# Reading a nanobody's interface with an archease domain

The target is an archease domain-containing protein from an Acidobacteriota bacterium.

Target sequence: MYQFFDHTGEELFDSEAQALTDTLTDRTAVREVEQAAVSLQASSLEDLLVEWLNELVYRFEVHQWLTAGTALKIAGDTAGWRLDGTIAGERFDPARHPARVLVKSATYHGLSVTETPDGWRARIIFDI

Starting nanobody (VHH): QVQLQESGGGLVQAGGSLRLSCAASGRTDSINMMAWFRQTPGKEREFVAAIVFSLDVTLYADSVKGRLTISRGNAKNTVSLQMNVLKPDDTAVYYCAAGPDSRLDRMDYWGQGTQVTVSS

The two are predicted to dock like this:
């Protein structure tokens, strides 16, 4: 069976979390040794994505948490969209995690598609 | 405005497959989400699956994940719902809906619905 769309909302949110981690450090150095719960709501999917990335920025700033993997479910009804799941990762360790850039927040300014060596990517803008 | 035309409903045995299609026509340049909802008699319509075009993502209700797949059709503003491993609980009228953003409470356009009946 051929699928024309293989990028679910959960996959997008995971991909954007990976992009955030790679902005903060070398994401390949982040291990999945701890897990934490996450629960968020928004009326639109774009707002949910912004809240998701800002939650991860907050956890990094306050708890030095780096996200390596996710197990997410996004459900919707007339009340809006809800994200529930777990994030897996570890705390920042200067001996293993190179510091790259600081991220203040994530904002959505419209969908942009950028060609990369690995193909085309949708992205959200991080305020640095 | 926008007109939505569903096709592909019918009778199928449990475990079987069915493919629904929905084509949007008219002033479709404002559509950002197309979705499938379903309704059984005496119940409210429930969300089944959606494509949000601005983000190029699909979303599904838990009850249908892994069995139903929403995809874009060959024509612009056309979507399909591939329905596999159907269960009697999937019996419903399936509605195509379209809206200008990714809010499920802002679906401005609705099709007439197509009946899917899954016999055991």
């Amino acid at each position: 069976m051929y699928q024309f769309f293989d990028h679910t909302g959960e996959e997008l949110f995971d991909s954007e979390a990976q992009a955030l981690t790679d902005t903060l450090t070398d994401r390949t150095a982040v291990r999945e040794v701890e897990q934490a719960a996450v629960s968020l709501q928004a009326s639109s999917l774009e707002d949910l994505l912004v809240e998701w990335l800002n939650e991860l920025v907050y956890r990094f700033e306050v708890h030095q948490w780096l996200t390596a993997g996710t197990a997410l479910k996004i459900a919707g009804d007339t009340a809006g969209w809800r994200l529930d799941g777990t994030i897996a990762g570890e705390r920042f360790d200067p001996a293993r995690h190179p510091a790259r850039v600081l991220v203040k927040s994530a904002t959505y300014h419209g969908l942009s598609v950028t060609e990369t060596p690995d193909g085309w990517r949708a992205r959200i803008i991080f305020d640095i | 405005q926008v007109q939505l035309q569903e096709s592909g409903g019918g009778l199928v045995q449990a475990g079987g497959s069915l493919r629904l299609s929905c084509a949007a026509s008219g002033r479709t340049d404002s559509i950002n989400m197309m979705a499938w909802f379903r309704q059984t008699p005496g119940k409210e319509r429930e969300f089944v699956a959606a494509i949000v075009f601005s983000l190029d993502v699909t979303l599904y209700a838990d009850s249908v994940k892994g069995r139903l797949t929403i995809s874009r059709g060959n024509a612009k503003n056309t979507v399909s719902l591939q329905m596999n491993v159907l269960k009697p609980d999937d019996t419903a009228v399936y509605y195509c809906a379209a809206g200008p953003d990714s809010r499920l409470d802002r679906m401005d356009y609705w099709g007439q619905g197509t009946q899917v009946t899954v016999s055991s």

All structures and binding changes here come from computation, not from experiment. Residues are numbered sequentially along each chain, without an antibody numbering scheme.

The binder's CDR2 runs beside the target's N-terminal loop, where binder T58 forms backbone hydrogen bonds with target H7 and G9. Binder V52, L55, V57 and L59 cover a largely hydrophobic surface that includes target L12, L45, I74 and W81. In CDR3, S102 hydrogen-bonds to target L45, E46 and W81, R103 rests against target S43 and S44, and L104 meets target G76, D77 and W81. From the framework, F47 touches target W81 and K65 forms a salt bridge with target E10.

Each variant is made from the best design so far and compared with it. Substitutions are always in the binder and carry forward only where stated.

## CDR2 and the neighbouring loops

What does T58→Y do to affinity for the target? It reduces predicted affinity. The tyrosine keeps the backbone hydrogen bonds to target H7 and G9 and leans on H7, but binder L59 loses touch with target G9. Threonine's β-branched side chain favors an extended backbone, so it may suit this pairing better.

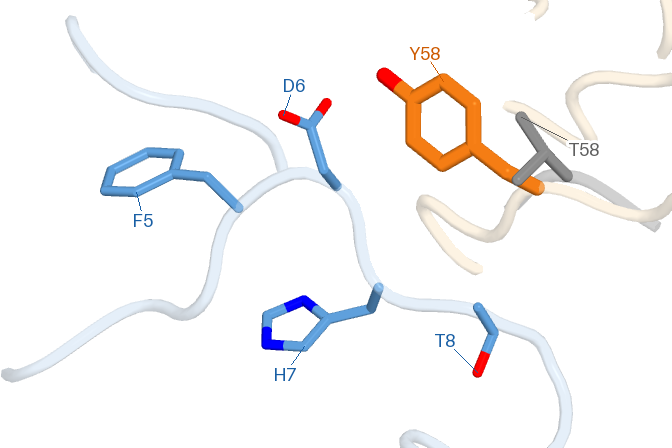
T58→Y beside target F5, D6, H7 and T8, with the old side chain gray, the new one orange and the target's residues blue. In every panel, a dashed line is a polar contact in that particular model; a bond that most other predictions lack is treated as absent in the text.

Is the variant with L55→I, V57→S and T58→D a better, worse or equivalent binder? A far worse one, by prediction, with no reliable placement on the target. Binder L55 and V57 both lie against target L12 in the starting design. Reshaping one and making the other polar could weaken that hydrophobic cover, though the aspartate may also contribute.

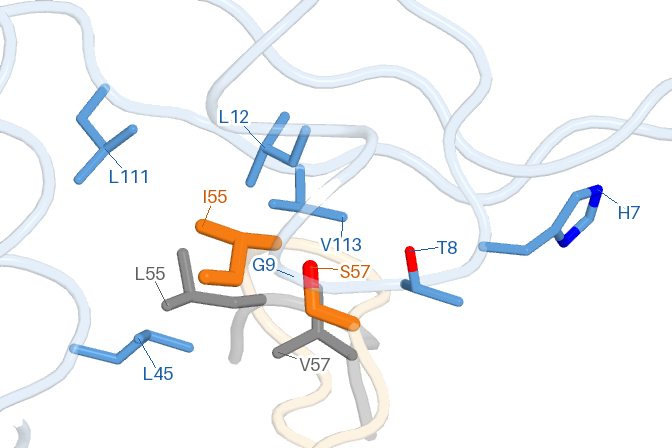
L55→I and V57→S near target H7, T8, G9, L12 and L45.

With V57→Y and T58→L and D105→H, would the binder hold on more firmly? No, far less firmly in the model, which cannot settle on a bound arrangement. Binder V57 fits against target T8, G9 and L12, where a tyrosine may be too large, while D105 only grazes target T78. The effects cannot be separated.

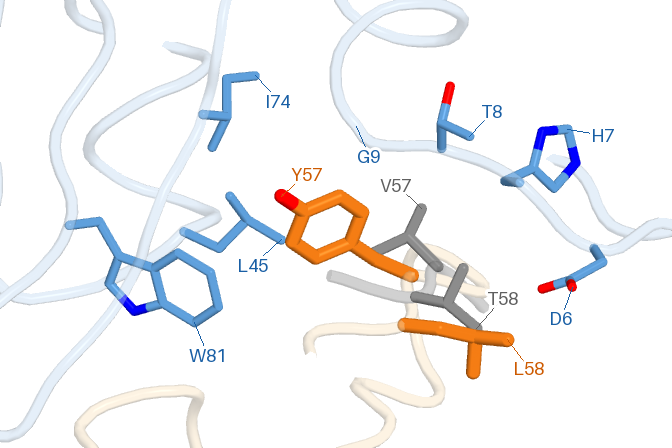
V57→Y and T58→L near target H7, T8, G9 and L45.

Do N32→I, V57→H and L104→W make binding stronger or weaker? Much weaker, as computed, and the binder's position becomes uncertain. Rings replace aliphatic side chains at both the target's G9 loop and its W81 patch, so crowding is plausible. Binder N32, which only brushes target E46, also loses its polar group.

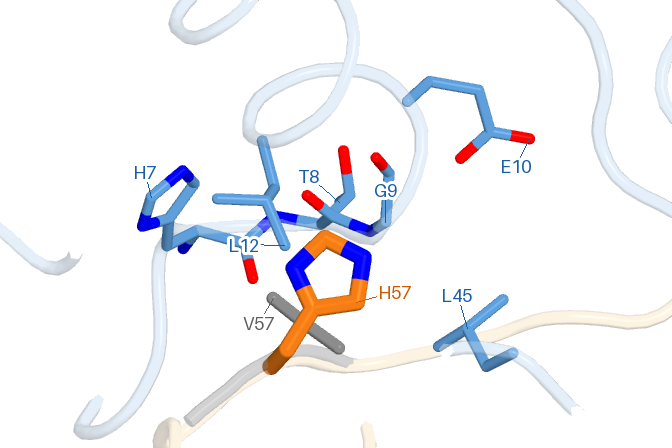
V57→H, laid onto the earlier design's pose, near target T8, G9 and L12.

How does affinity respond to S54→L, D56→M and L104→Y? It is predicted to fall sharply, with no dependable complex. Leucine cannot make the hydrogen bond from binder S54 to target E46, and tyrosine adds bulk beside target W81. Binder D56 has only glancing contact with target F5 and H7. No single cause is isolated.

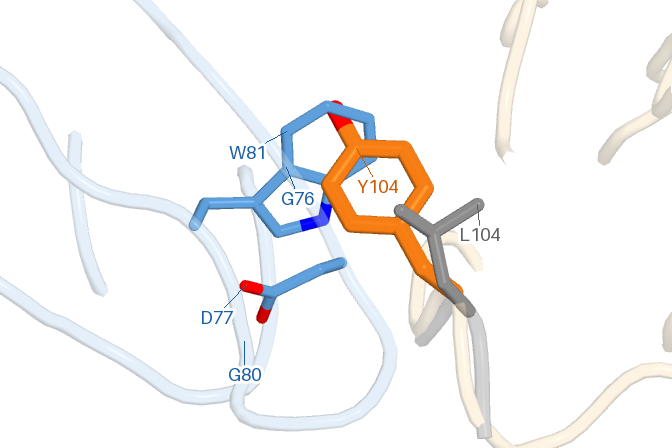
L104→Y, laid onto the earlier design's pose, near target G76, D77, G80 and W81.

Do S54→Y, L55→R and T58→S give a better, worse or equivalent binder? A much worse one, the model suggests, and no convincing fit emerges. The small hydrogen-bonding partner of target E46 becomes bulky, and a charge replaces the leucine that covers target L12, L45, Y108 and L111. Either could disturb the interface.

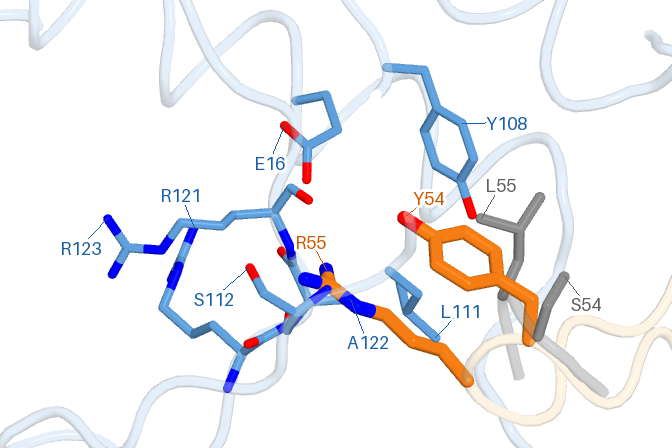
L55→R and S54→Y, laid onto the earlier design's pose, near target Y108, L111 and R123.

## Around the target's L45 and W81

Would L59→V make the binder hold on more firmly? Yes, it is predicted to. The shorter valine keeps target W81 but gives up G9, L45 and I74. Elsewhere, binder N32 gains a hydrogen bond to target E46, and binder D62 a salt bridge with target K73. A small shift of the binder may allow these polar gains to outweigh the lost packing. This variant becomes the best design so far.

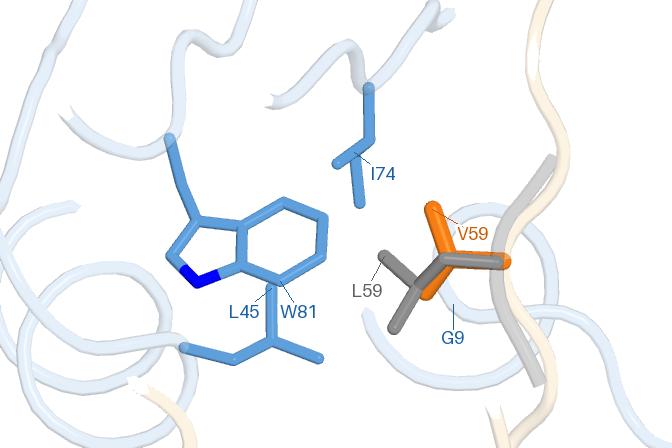
L59→V near target G9, L45, I74 and W81.

Is binding stronger or weaker with L55→Y, V59→L and L104→I? Weaker, by prediction. Binder Y55 and I104 keep their predecessors' partners, L59 regains target L45 and I74, and new contacts form with target G76 and the I74 backbone. However, binder N32 and S54 both lose their hydrogen bonds to target E46, and binder V57 leaves target T8. The loss around E46 may outweigh the additions.

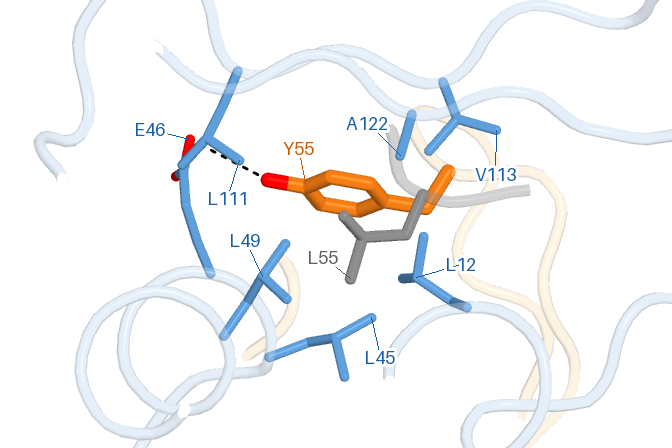
L55→Y near target L12, L45, E46 and L49.

What happens to affinity with M33→L? The computed affinity drops. In CDR1, methionine just reaches target W81, whereas the shorter, branched leucine makes no lasting target contact. Binder V57 picks up target H7. Methionine's reach may help, but these small differences do not fully explain the result.

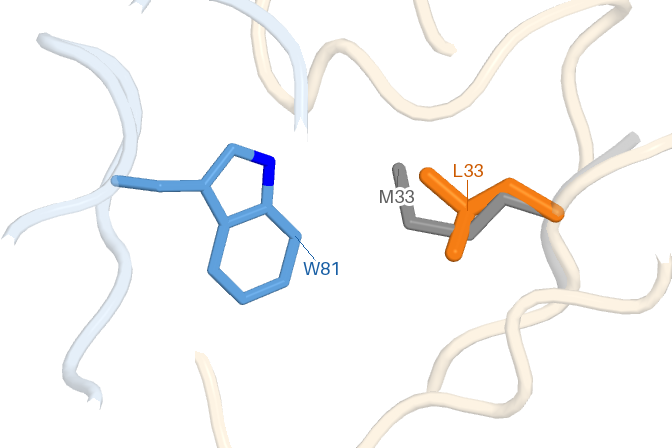
M33→L near target W81.

## CDR3 and the target's loops

Does R103→H make a better, worse or equivalent binder? A worse one, according to the model. Histidine sits against target S43 and S44 just as arginine does, and binder L55 regains a contact with target Y108. The contacts do not account for the decline.

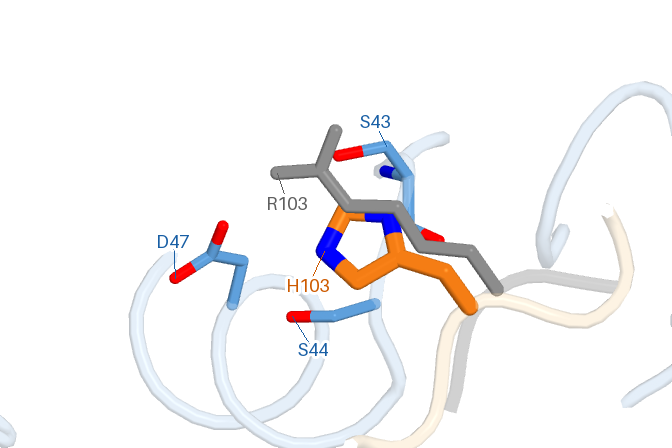
R103→H near target S43, S44 and D47.

Would the binder grip more firmly with V57→H, R103→Q and D105→I? No, its predicted grip is far looser, and its placement is unreliable. The substitutions alter residues that touch the target's G9 loop, its S43 and S44, and its T78, respectively. Every variant replacing binder V57 has fared badly, which suggests a tight site, but none changes it alone.

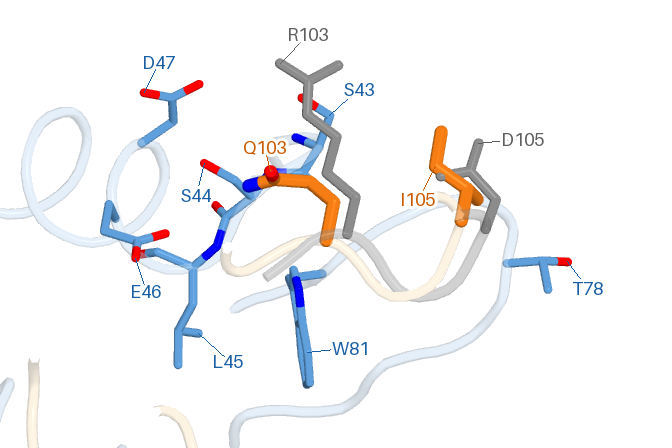
R103→Q and D105→I, laid onto the earlier design's pose, near target S43, S44 and T78.

Is binding stronger or weaker with L104→Y alone? Much weaker in the prediction, with no trustworthy bound structure. Leucine nestles against target G76, D77 and W81, where a large, rigid ring probably cannot fit. This substitution could by itself account for the poor showing of the earlier variant containing it.

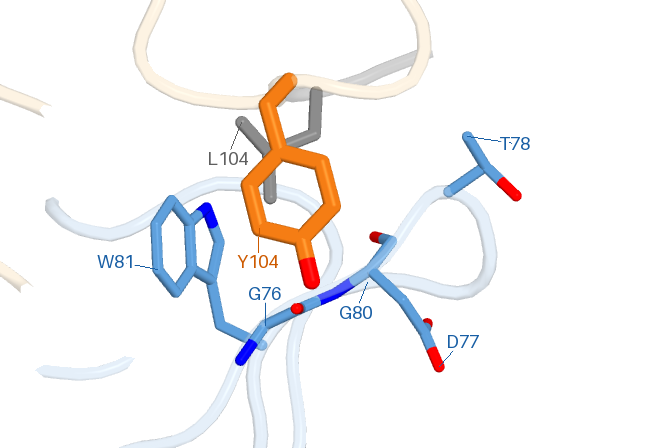
L104→Y, laid onto the earlier design's pose, near target G76, D77, T78, G80 and W81.

What do R103→H, L104→P and D105→G together do to affinity? They raise predicted affinity. Proline keeps target G76, D77 and W81 and adds G80. Histidine stays on target S43 but trades S44 for A79, glycine only skims target D77 and T78, and binder M33 settles against target W81.

Proline restricts a backbone and glycine frees it, so the pair may reshape CDR3 to follow the target's loop. Since R103→H alone is unfavorable, its neighbours evidently matter, but no one substitution can take the credit. All three carry forward into the best design so far.

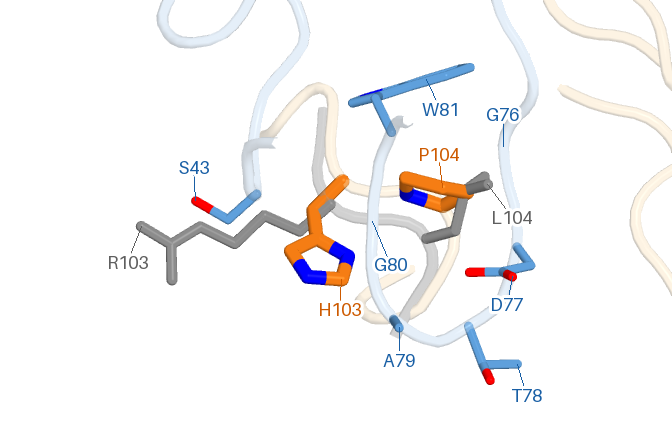
L104→P and R103→H near target S43, G76, A79, G80 and W81.

Is the R106→L variant a better, worse or equivalent binder? About equivalent, as modelled. Neither side chain makes sustained contact with the target, which likely explains why trading a charge for a hydrophobic group matters little. The binder keeps R106.

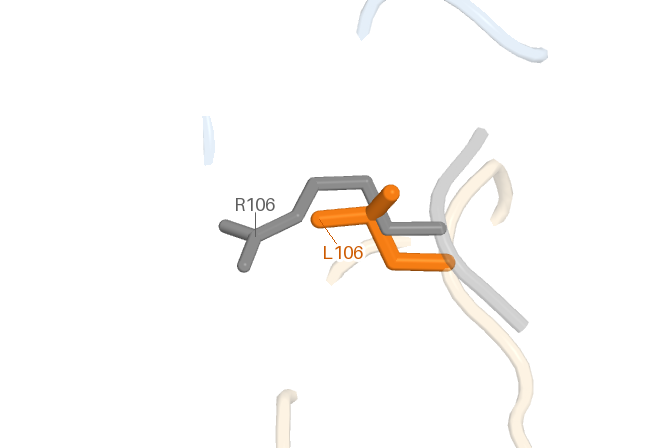
R106→L, with no target residue close enough to be drawn.

## The hydrophobic face of CDR2

Would L55→F give a firmer hold? No, the expected hold is far weaker, and the model finds no clear way to seat the binder. Leucine fits against target L12, L45 and E46, and a flat ring may match that surface poorly despite being hydrophobic. The earlier tyrosine variant stays seated, though with other substitutions present, so a ring is not strictly excluded.

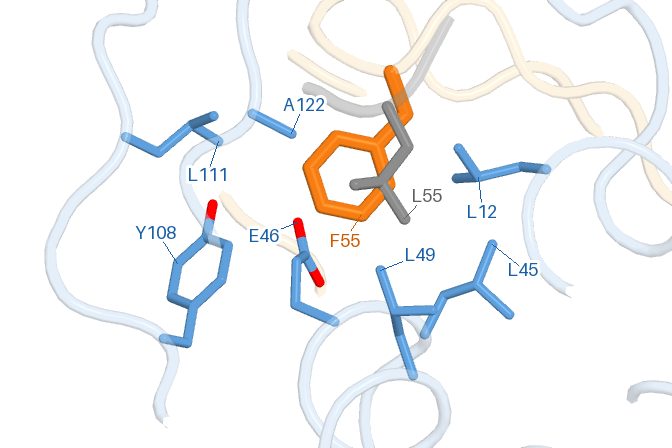
L55→F, laid onto the earlier design's pose, near target L12, L45, E46 and L49.

Does V59→L make binding stronger or weaker? Stronger, the model predicts. Valine at this stage touches target I74 and W81, and leucine adds L45. Binder H103 also gains a hydrogen bond to the backbone of target A79 and a contact with G80.

This reverses an earlier favorable substitution, but the polar contacts of binder N32 and D62 now coexist with leucine. The preferred size at position 59 seems to depend on the rest of the binder, perhaps on the altered CDR3. The variant becomes the best design so far.

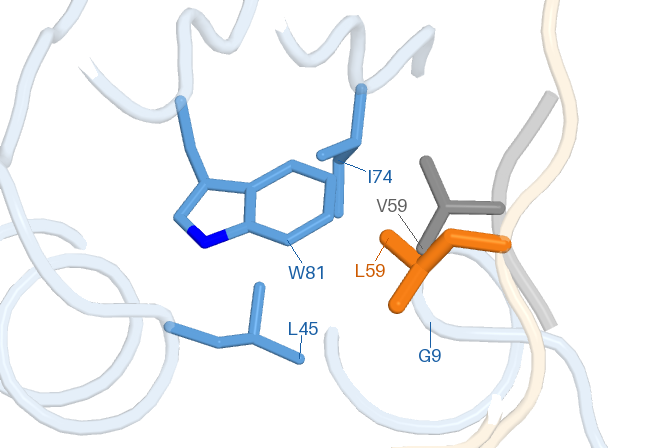
V59→L near target G9, L45, I74 and W81.

How do V52→T, T58→A and H103→F affect affinity? They cut predicted affinity steeply and leave the binding position unresolved. A hydroxyl arrives beside hydrophobic target L45, alanine removes the threonine side chain next to target H7, and phenylalanine lacks histidine's hydrogen-bonding nitrogens near target A79. Any of these could contribute.

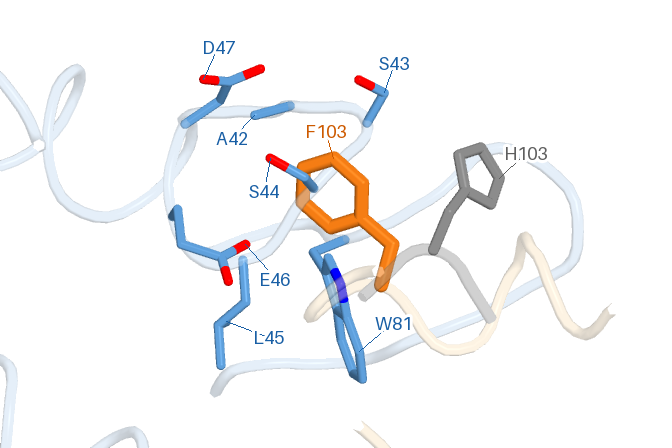
H103→F, laid onto the earlier design's pose, near target S43, S44, L45 and W81.

## What this target wants

The best design overall carries R103→H, L104→P and D105→G, with leucine restored at position 59. Its interface is modelled with confidence, and it is predicted to bind far better than the starting design.

Final sequence: QVQLQESGGGLVQAGGSLRLSCAASGRTDSINMMAWFRQTPGKEREFVAAIVFSLDVTLYADSVKGRLTISRGNAKNTVSLQMNVLKPDDTAVYYCAAGPDSHPGRMDYWGQGTQVTVSS

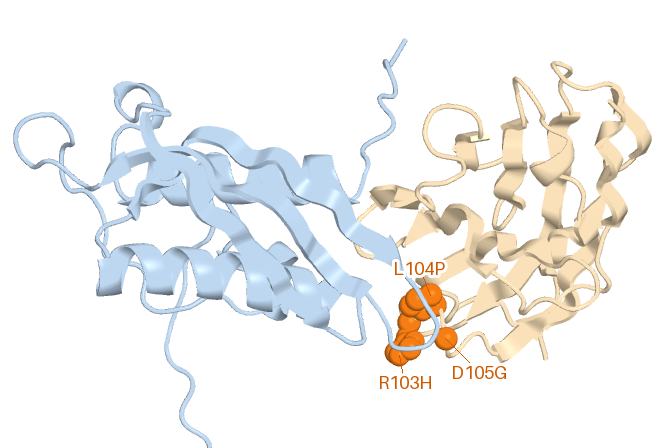
The final complex, with the target pale blue, the binder pale orange and the side chains that differ from the start shown as orange spheres.

The predictions favor aliphatic side chains over the target's L12, L45, I74 and W81, supplied by binder V52, L55, V57 and L59, with M33 and F47 also meeting W81. Threonine at binder position 58 accompanies backbone pairing with target H7 and G9. The favored design offers target E46 small hydrogen-bonding partners in N32, S54 and S102, and forms salt bridges from binder D62 to target K73 and binder K65 to target E10. Against the target loop leading into W81, the predictions favor H103, P104 and G105 as a set.

The clearest substitutions to avoid are phenylalanine at binder position 55 and tyrosine at 104, each predicted to be very damaging alone. Tyrosine at 58, leucine at 33 and histidine at 103 without its new neighbours cost less. Replacing S54 or V57 looks risky, though that evidence comes only from combined substitutions.